# Side-chain requirements of a minibinder against a DUF402 protein

The site studied on this DUF402 domain-containing protein from Propionibacteriales posed a mixed chemical problem. Its strands carried aromatic and aliphatic side chains close to numerous charged ones, and a neighboring loop rich in glycine and alanine offered little but backbone. A binder had to cover the nonpolar surface without burying polar groups that lacked partners.

Target sequence: MLGFVVMGVESVRVVFTKWGGGQHWESVGRVLGEDECGTWVGGVRGRRLSRPGHDVVLPYGTAMLVPADSGFVACFNEPRDGADAAGCSTYVDITTVPQWGNGAVTMVDLDLDVVQRWSGEVEVHDEDEFAEHQESLGYPEEVVALAERSCADVRRAVEAGDAPFDGRANAWLERLTELT

Starting minibinder, 67 residues: SHADFLDKLLKKAKKFLQEFMKAKGGKPTKEEFLEIAKKAYKEVSGKDEISSGYVEFLKVNLKPELQ

Folding the sequences together gives this model.
């Protein structure tokens, strides 16, 4: 058994790619620990997200859940000076199952996103882009099916408040704050 | 992805900000910047109301343009 590093202070590259292997968004996170839902990676205030020719700075912290066997990555955003910080409380990217190795965790962005607003409202975004990329990037049928199932399951879990959307991220956000 | 959304929002807001400042001959007021942000958000999201979190994101990332 090769375990990924279980040290809560270690940095890890978080690497999104496009189908076909093209570089997409990349950032650096801090491994916070693990629970039954997966590995938790902290993103500090002021972190840079980048891809070739593009940079953005995020002024809010996040606890990112990286599941061991599920096709999504969930970001739980800190409330900063109020519930409005980050524009949404939870942002879930639908992806291939994340893969760990070489100081990085890597996943393919499959376009669909599940977003929970600070109001509690739940939305699914980029369905048109997902449909377009099935043709233009050549998503295999099994990848399309995975993305659709993951999106539906995540949406249902967010709406129901089922794990990992049951409030557990708050403890991880507190841990991130203690480390910075 | 959220990063793609944020990048699109930033690019649109940057364009509108630059156009506004050229036309005005100066920097926007706080209220004028909010209207620029709303316009950009409407264009990328289709929604009329922008959360303060996205306004803060734009302020941080457009700081060089506002100086």
């Amino acid at each position: 058994m090769l375990g990924f590093v279980v040290m809560g202070v270690e940095s890890v590259r978080v690497v999104f790619t496009k189908w076909g292997g093209g570089q997409h968004w990349e950032s650096v996170g801090r491994v916070l620990g693990e629970d039954e839902c997966g590995t938790w990676v902290g993103g500090v205030r002021g972190r840079r997200l980048s891809r070739p020719g593009h940079d953005v700075v995020l002024p809010y912290g996040t606890a990112m859940l990286v599941p061991a066997d599920s096709g999504f990555v969930a970001c739980f955003n800190e409330p900063r000076d109020g519930a409005d910080a980050a524009g949404c409380s939870t942002y879930v990217d639908i992806t291939t199952v994340p893969q760990w190795g070489n100081g990085a965790v890597t996943m393919v962005d499959l376009d669909l996103d599940v977003v929970q607003r600070w109001s509690g409202e739940v939305e699914v975004h980029d369905e048109d882009e997902f449909a377009e990329h099935q043709e233009s990037l050549g998503y295999p049928e099994e990848v399309v099916a995975l993305a659709e199932r993951s999106c539906a399951d995540v949406r249902r879990a967010v709406e129901a408040g089922d794990a990992p959307f049951d409030g557990r991220a708050n403890a991880w956000l507190e841990r991130l704050t203690e480390l910075t | 992805s959220h990063a793609d959304f944020l990048d699109k929002l930033l690019k649109k807001a940057k364009k509108f900000l630059q156009e506004f400042m050229k036309a005005k001959g100066g920097k926007p007021t706080k209220e004028e910047f909010l209207e620029i942000a709303k316009k950009a958000y409407k264009e990328v999201s289709g929604k009329d109301e922008i959360s303060s979190g996205y306004v803060e994101f734009l302020k941080v990332n457009l700081k060089p343009e506002l100086q």

All structures and outcomes described here came from computational prediction, and none from experiment.

In the starting model, the binder's N-terminus and helix 1 met target H24, W25, R51, H54, Y91, D93 and D113. Helix 3 lay along target V56 to P59 and reached the loop around target D84 and G87. Each trial was compared with the baseline, the best design up to that point.

## Trial 1: K8->Y

Computed binding went down sharply with K8->Y in helix 1. Binder K8 had formed a salt bridge with target E129, which a neutral tyrosine could not reproduce. The variant could not be placed reliably on the target, so the lost charge and the added bulk both remained possible causes.

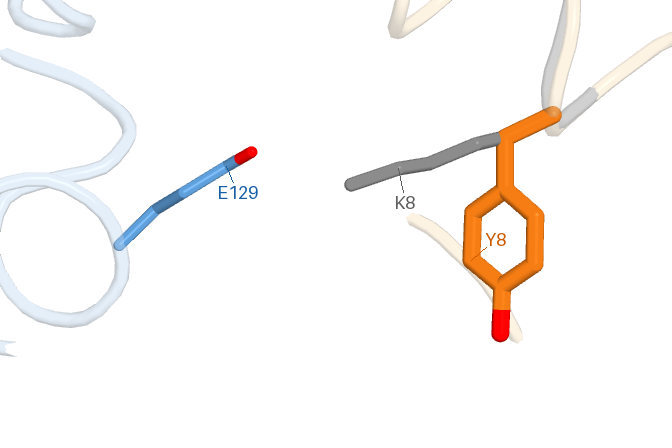
K8->Y laid onto the baseline pose near target E129, with the old side chain in gray, the new one in orange and the target in blue. Throughout, dashed lines are the polar contacts of just the one model drawn; the discussion ignores those that don't recur across predictions.

## Trial 2: S52->D + Y54->E

S52->D + Y54->E in helix 3 was predicted to be neutral and was not kept. Binder S52 had grazed target D84, whereas D52 rested against target A83. At binder position 54, contact moved from target G87 to A86, which binder H2 now also reached. The pair appeared to trade one modest set of loop contacts for another.

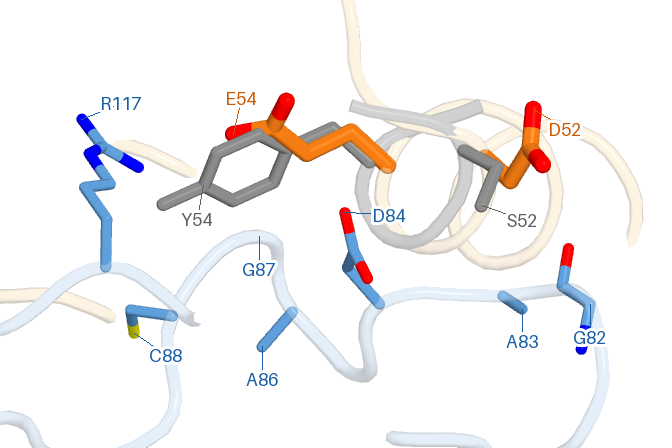
S52->D + Y54->E beside target A83, D84, A86 and G87.

## Trial 3: K47->L + S51->T

Predicted affinity fell steeply with the loop mutations K47->L + S51->T. Binder K47 had paired with target E123, although it lay near the like-charged target R117. In an altered binding pose, L47 met target G87 and W118, while binder T51 touched target P59 and hydrogen-bonded to the backbone of A85. The lost salt bridge may have mattered, but the two mutations were not separated.

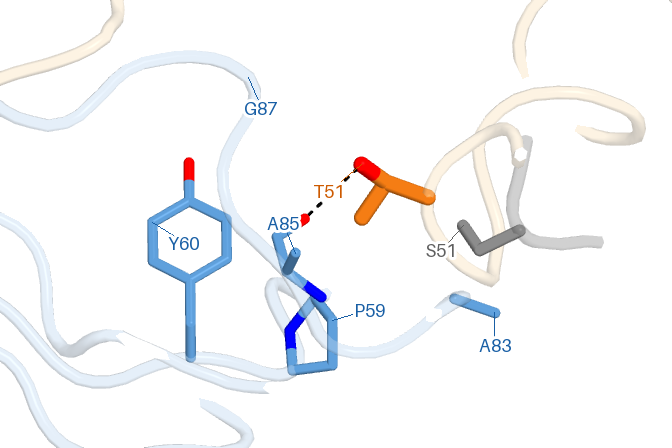
S51->T, with the old binder laid onto the new pose, near target P59, Y60 and A85.

## Trial 4: G53->H

G53->H in helix 3 made the design far less likely to bind, by the model. Binder G53 had shared a backbone-to-backbone hydrogen bond with target D84. Such a close approach probably left little room for an imidazole ring, although no dependable structure of the variant complex was available to confirm this.

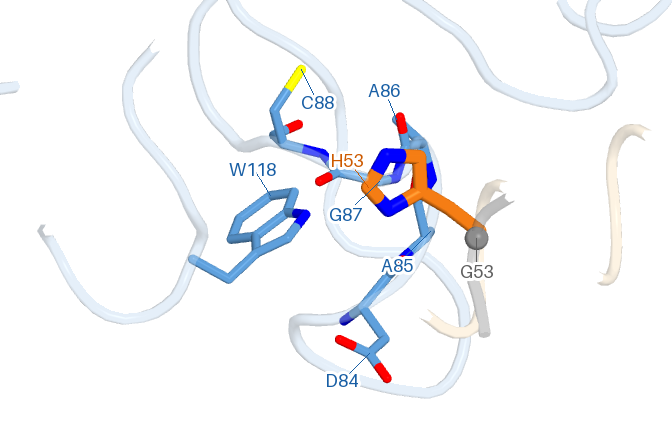
G53->H laid onto the baseline pose beside target D84 to C88 and W118.

## Trial 5: F57->N

The helix 3 mutation F57->N was predicted to be strongly deleterious. Binder F57 had covered target V56 and L58, and the variant had no well-defined binding mode. A short, polar amide was presumably a poor substitute for a phenyl ring against these aliphatic side chains.

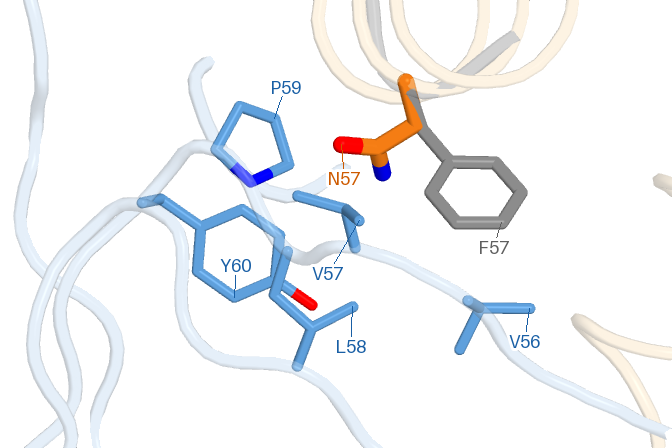
F57->N laid onto the baseline pose along target V56 to Y60.

## Trial 6: A3->K

With A3->K in helix 1, computed binding went far down. The methyl group of binder A3 had rested on the indole of target W25. Lysine likely brought a poorly solvated charge into this nonpolar contact, though the variant's placement was too uncertain to show it.

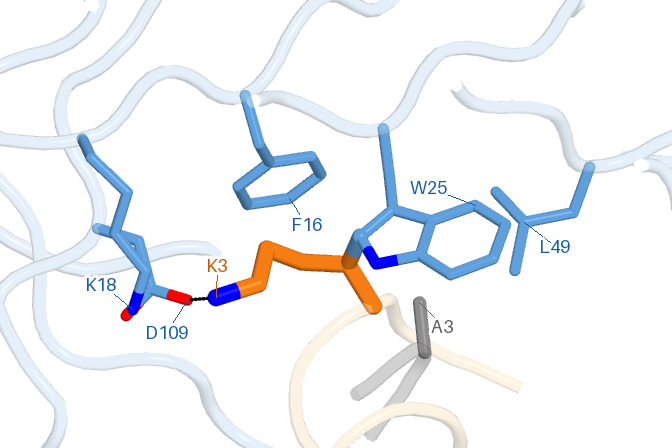
A3->K among target F16, K18, W25 and L49.

## Trial 7: F57->Y

F57->Y was expected to hurt, though less severely than asparagine. Binder Y57 kept the contacts with target V56 and L58 and added P59, while binder Y41 gained a hydrogen bond to target R117. These contacts did not explain the decline. One possibility was the cost of placing a hydroxyl against a nonpolar patch.

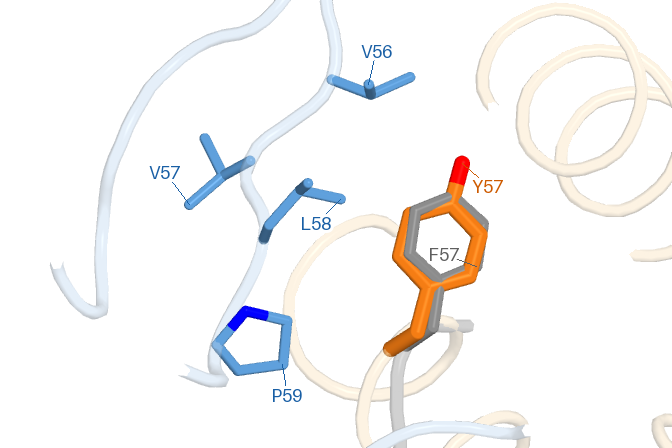
F57->Y against target V56, V57, L58 and P59.

## Trial 8: N61->R

Predicted affinity fell markedly after N61->R in helix 3. Binder N61 had lain against target V57 and hydrogen-bonded to its backbone. A compact amide is well suited to an exposed strand edge, and the longer, charged arginine may have missed that geometry. No reliable arrangement of the complex emerged.

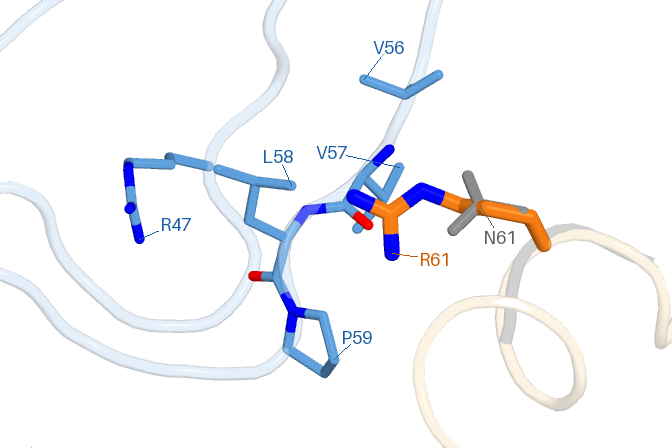
N61->R laid onto the baseline pose near target R47 and V56 to P59.

## Trial 9: H2->R + N61->V

Together, H2->R + N61->V were predicted to be highly deleterious. Binder H2, in helix 1, had leaned on target Y91 and made backbone hydrogen bonds to target Y91 and D93. Arginine changed its shape and charge, while valine removed the amide that bonded to target V57. The variant's position was uncertain, and either mutation could have been responsible.

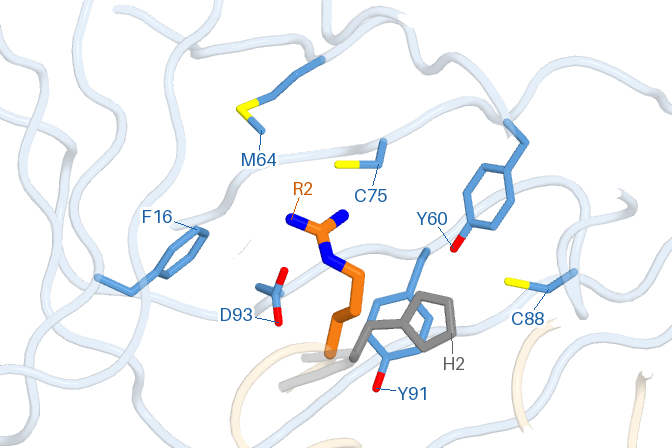
H2->R among target Y60, C75, C88, Y91 and D93.

## Trial 10: F5->Y

Computed binding went up with F5->Y in helix 1, and the variant became the baseline. Both rings made only marginal contact with target Y91, so the local contacts did not account for the gain. Binder K11 acquired a hydrogen bond to target H54, perhaps reflecting a small adjustment of the helix.

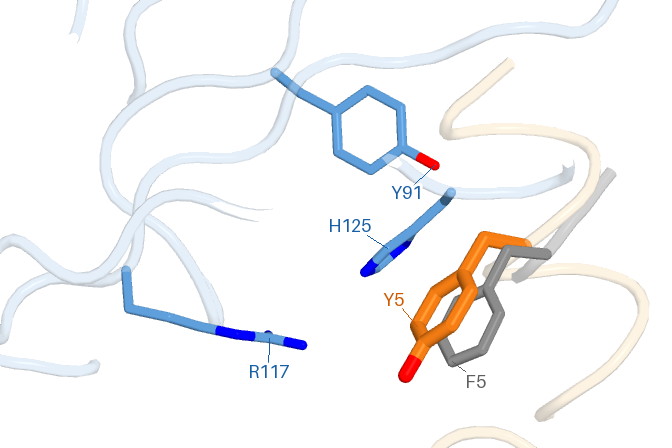
F5->Y near target Y91, R117 and H125.

## Trial 11: H2->Y

Predicted affinity rose with H2->Y, which was carried forward alongside F5->Y. Binder Y2 preserved the contact with target Y91 and the backbone hydrogen bond to target D93. It also nestled against target C75, N77 and C88 and hydrogen-bonded to target Y60, N77 and D84. The longer phenol apparently filled this pocket better than imidazole, with polar partners available for its hydroxyl.

Nearby, binder Y5 settled onto target A86 and Y91, and binder L6 onto target L58. These gains seemed to outweigh the loss of the contacts between binder K11 and target H54, and of the backbone bond between binder G53 and target D84.

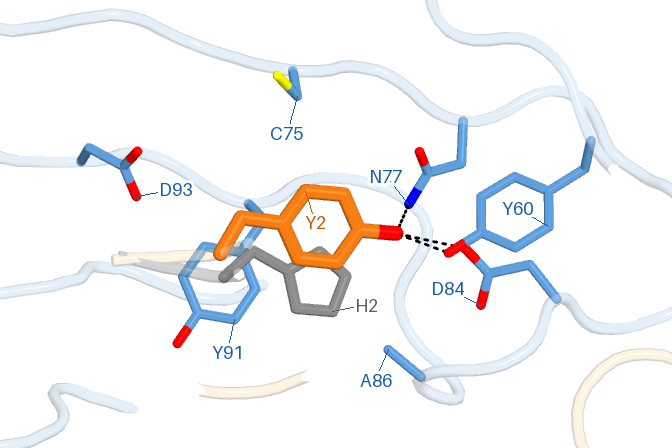
H2->Y among target Y60, C75, N77, D84, Y91 and D93.

## Trial 12: D4->M

D4->M in helix 1 was expected to hurt considerably. Binder D4 had hydrogen-bonded to target H24 and W25, whereas M4 merely rested against H24. Binder Y2, Y5 and L6 also lost some packing. The hydrogen bonds were probably worth more than relief from the nearby negative charge of target D109.

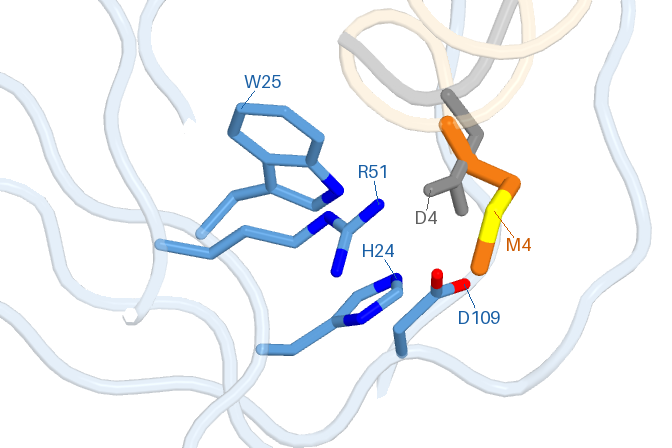
D4->M beside target H24, W25, R51 and D109.

## Trial 13: S1->K + F57->Y

By the model, S1->K + F57->Y left the design much less likely to bind. Binder K1 formed salt bridges with target D126 and E129 in place of a backbone hydrogen bond to target D113. Binder position 57 lost contact with target A85, and binder Y2 lost its hold on target Y60, C75 and N77, although it gained a bond to the A86 backbone. The new ion pairs apparently did not compensate. Because F57->Y had been unfavorable alone, the effect of S1->K remained unresolved.

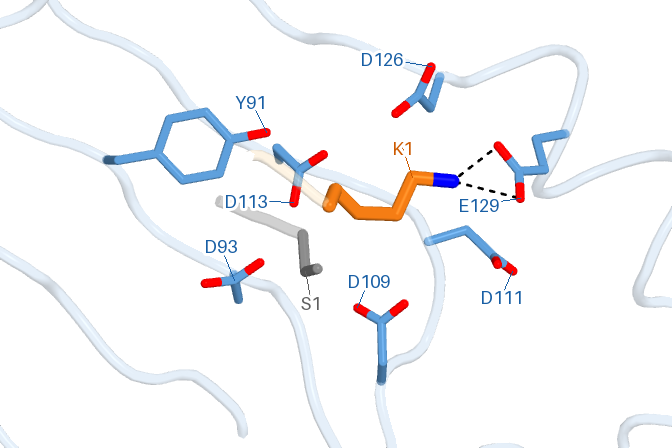
S1->K near target D109, D113, D126 and E129.

## Trial 14: S52->E

Computed binding was essentially unchanged by S52->E, and the baseline stood. Binder S52 had only brushed target D81, and E52 did likewise with target G82. This peripheral side chain seemed to contribute little, consistent with the earlier tolerance of aspartate.

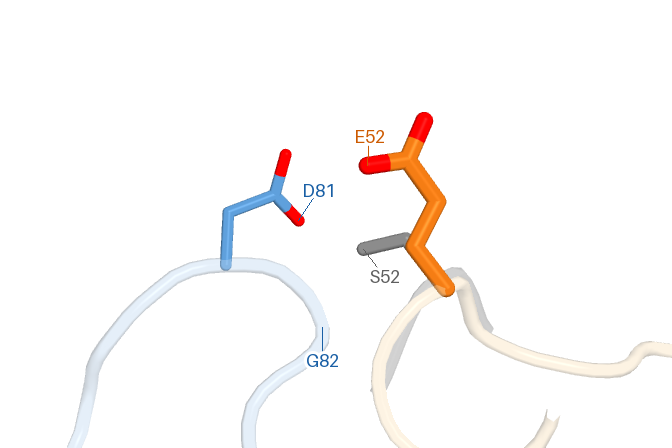
S52->E beside target D81 and G82.

## Trial 15: E56->W

E56->W in helix 3 was predicted to be neutral and was not retained. Both side chains lay against target P59, but tryptophan gave up a salt bridge with target R80. Either the indole's broader surface offset that loss, or the ion pair had been worth little.

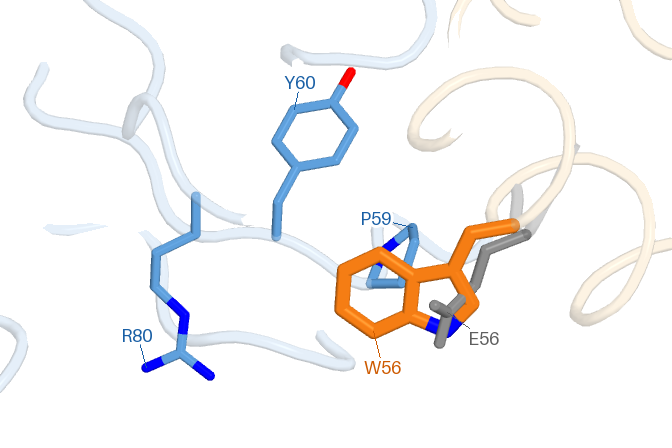
E56->W near target P59, Y60 and R80.

## Trial 16: A3->T

A large fall in predicted affinity followed A3->T. Binder T3 kept the contact with target W25 and added L49, but binder Y2 lost its hydrogen bonds to target Y60 and N77 and its contact with C75. The polar, β-branched threonine may have perturbed the first helical turn and shifted its neighbor, which now bonded to the backbone of target A86.

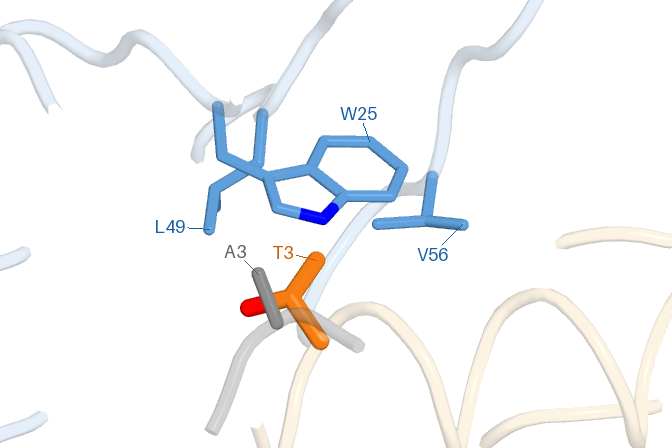
A3->T beside target W25, L49 and V56.

## Trial 17: A3->L + F57->Y

Predicted affinity held about level with A3->L + F57->Y, so the baseline was kept. Binder L3 reached target W25 and L49, as threonine had, but without costing binder Y2 its contacts. Binder Y57 exchanged target V56 for L58, and binder L6 gained target A85 and A86. Size alone therefore seemed not to explain the earlier losses at position 3. Leucine might even have offset a penalty from F57->Y, but it was not tested alone.

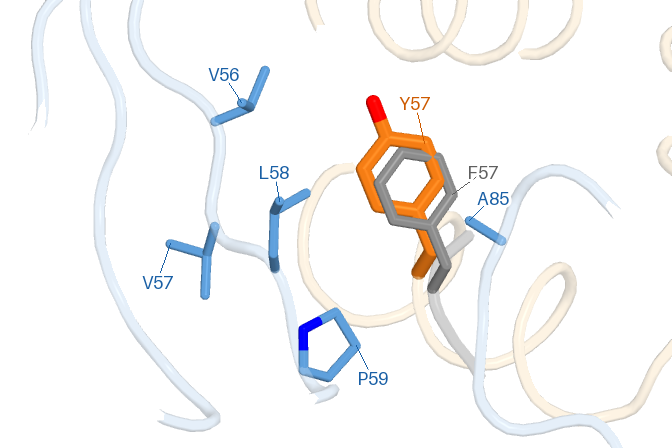
F57->Y against target V56 to P59 and A85.

## Trial 18: L6->V + S51->L

L6->V + S51->L was predicted to be beneficial and entered the baseline. Both positions actually loosened their direct contacts. In helix 1, V6 only skimmed target L58 and its surroundings. In the loop, L51 gave up the serine's contact with target A83 and hydrogen bond to the D84 backbone.

Elsewhere, binder L9 met target A86, binder E49 paired with target R117, and binder S52 bonded to the backbone of target G82. Losses included the salt bridge between binder D7 and target R51. The benefit plausibly came from a resettling of the interface and could not be assigned to either mutation.

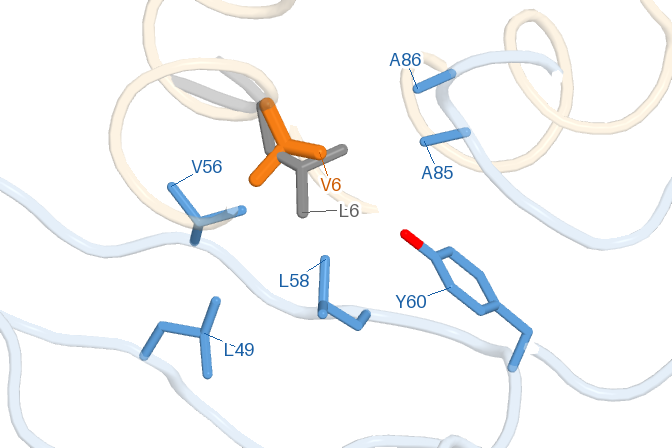
L6->V among target L49, V56, L58, Y60 and A85.

## The design with H2->Y + F5->Y + L6->V + S51->L

The best design carried these four mutations. Its computed binding was far above that of the starting minibinder, and its interface was modelled with confidence.

Final sequence: SYADYVDKLLKKAKKFLQEFMKAKGGKPTKEEFLEIAKKAYKEVSGKDEILSGYVEFLKVNLKPELQ

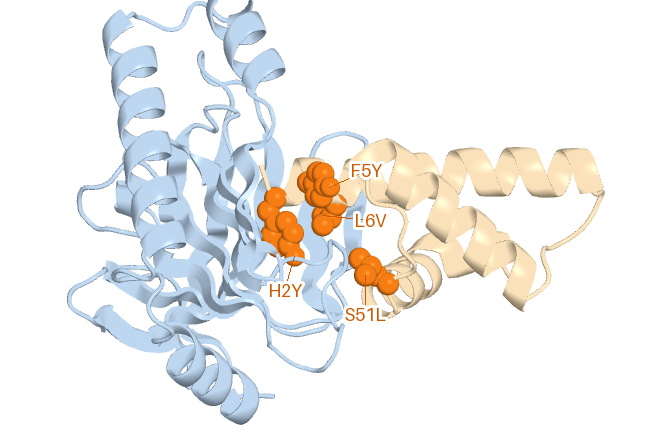
The whole final complex, with the target in pale blue, the binder in pale orange and the side chains that differ from the start as orange spheres.

## What the target wanted from a binder

The predictions favored a closely fitted start to helix 1. Binder position 2 preferred tyrosine, with its ring against target C75 and Y91 and hydrogen bonds to target Y60 and N77. Position 3 suited a nonpolar side chain on target W25, either alanine or possibly leucine. Position 4 favored an acceptor such as aspartate for target H24 and W25, and position 5 a tyrosine, which came to rest on target A86, Y91 and H125.

On helix 3, the predictions favored phenylalanine at binder position 57 over target V56 and L58, asparagine at 61 for the backbone of target V57, and glycine at 53 beside the target loop. Binder K47 and E49 supplied salt bridges in the final model, and V6 and L51 were supported only as a pair. Binder positions 52, 54 and 56 tolerated the substitutions tried.

The models disfavored lysine or threonine at binder position 3, bulk at 53, added polarity at 57, and the tested replacements of D4, K8 and N61. Extra contacts were not sufficient in themselves: variants that added salt bridges or packing while binder Y2 lost its pocket hydrogen bonds had much lower predicted affinity.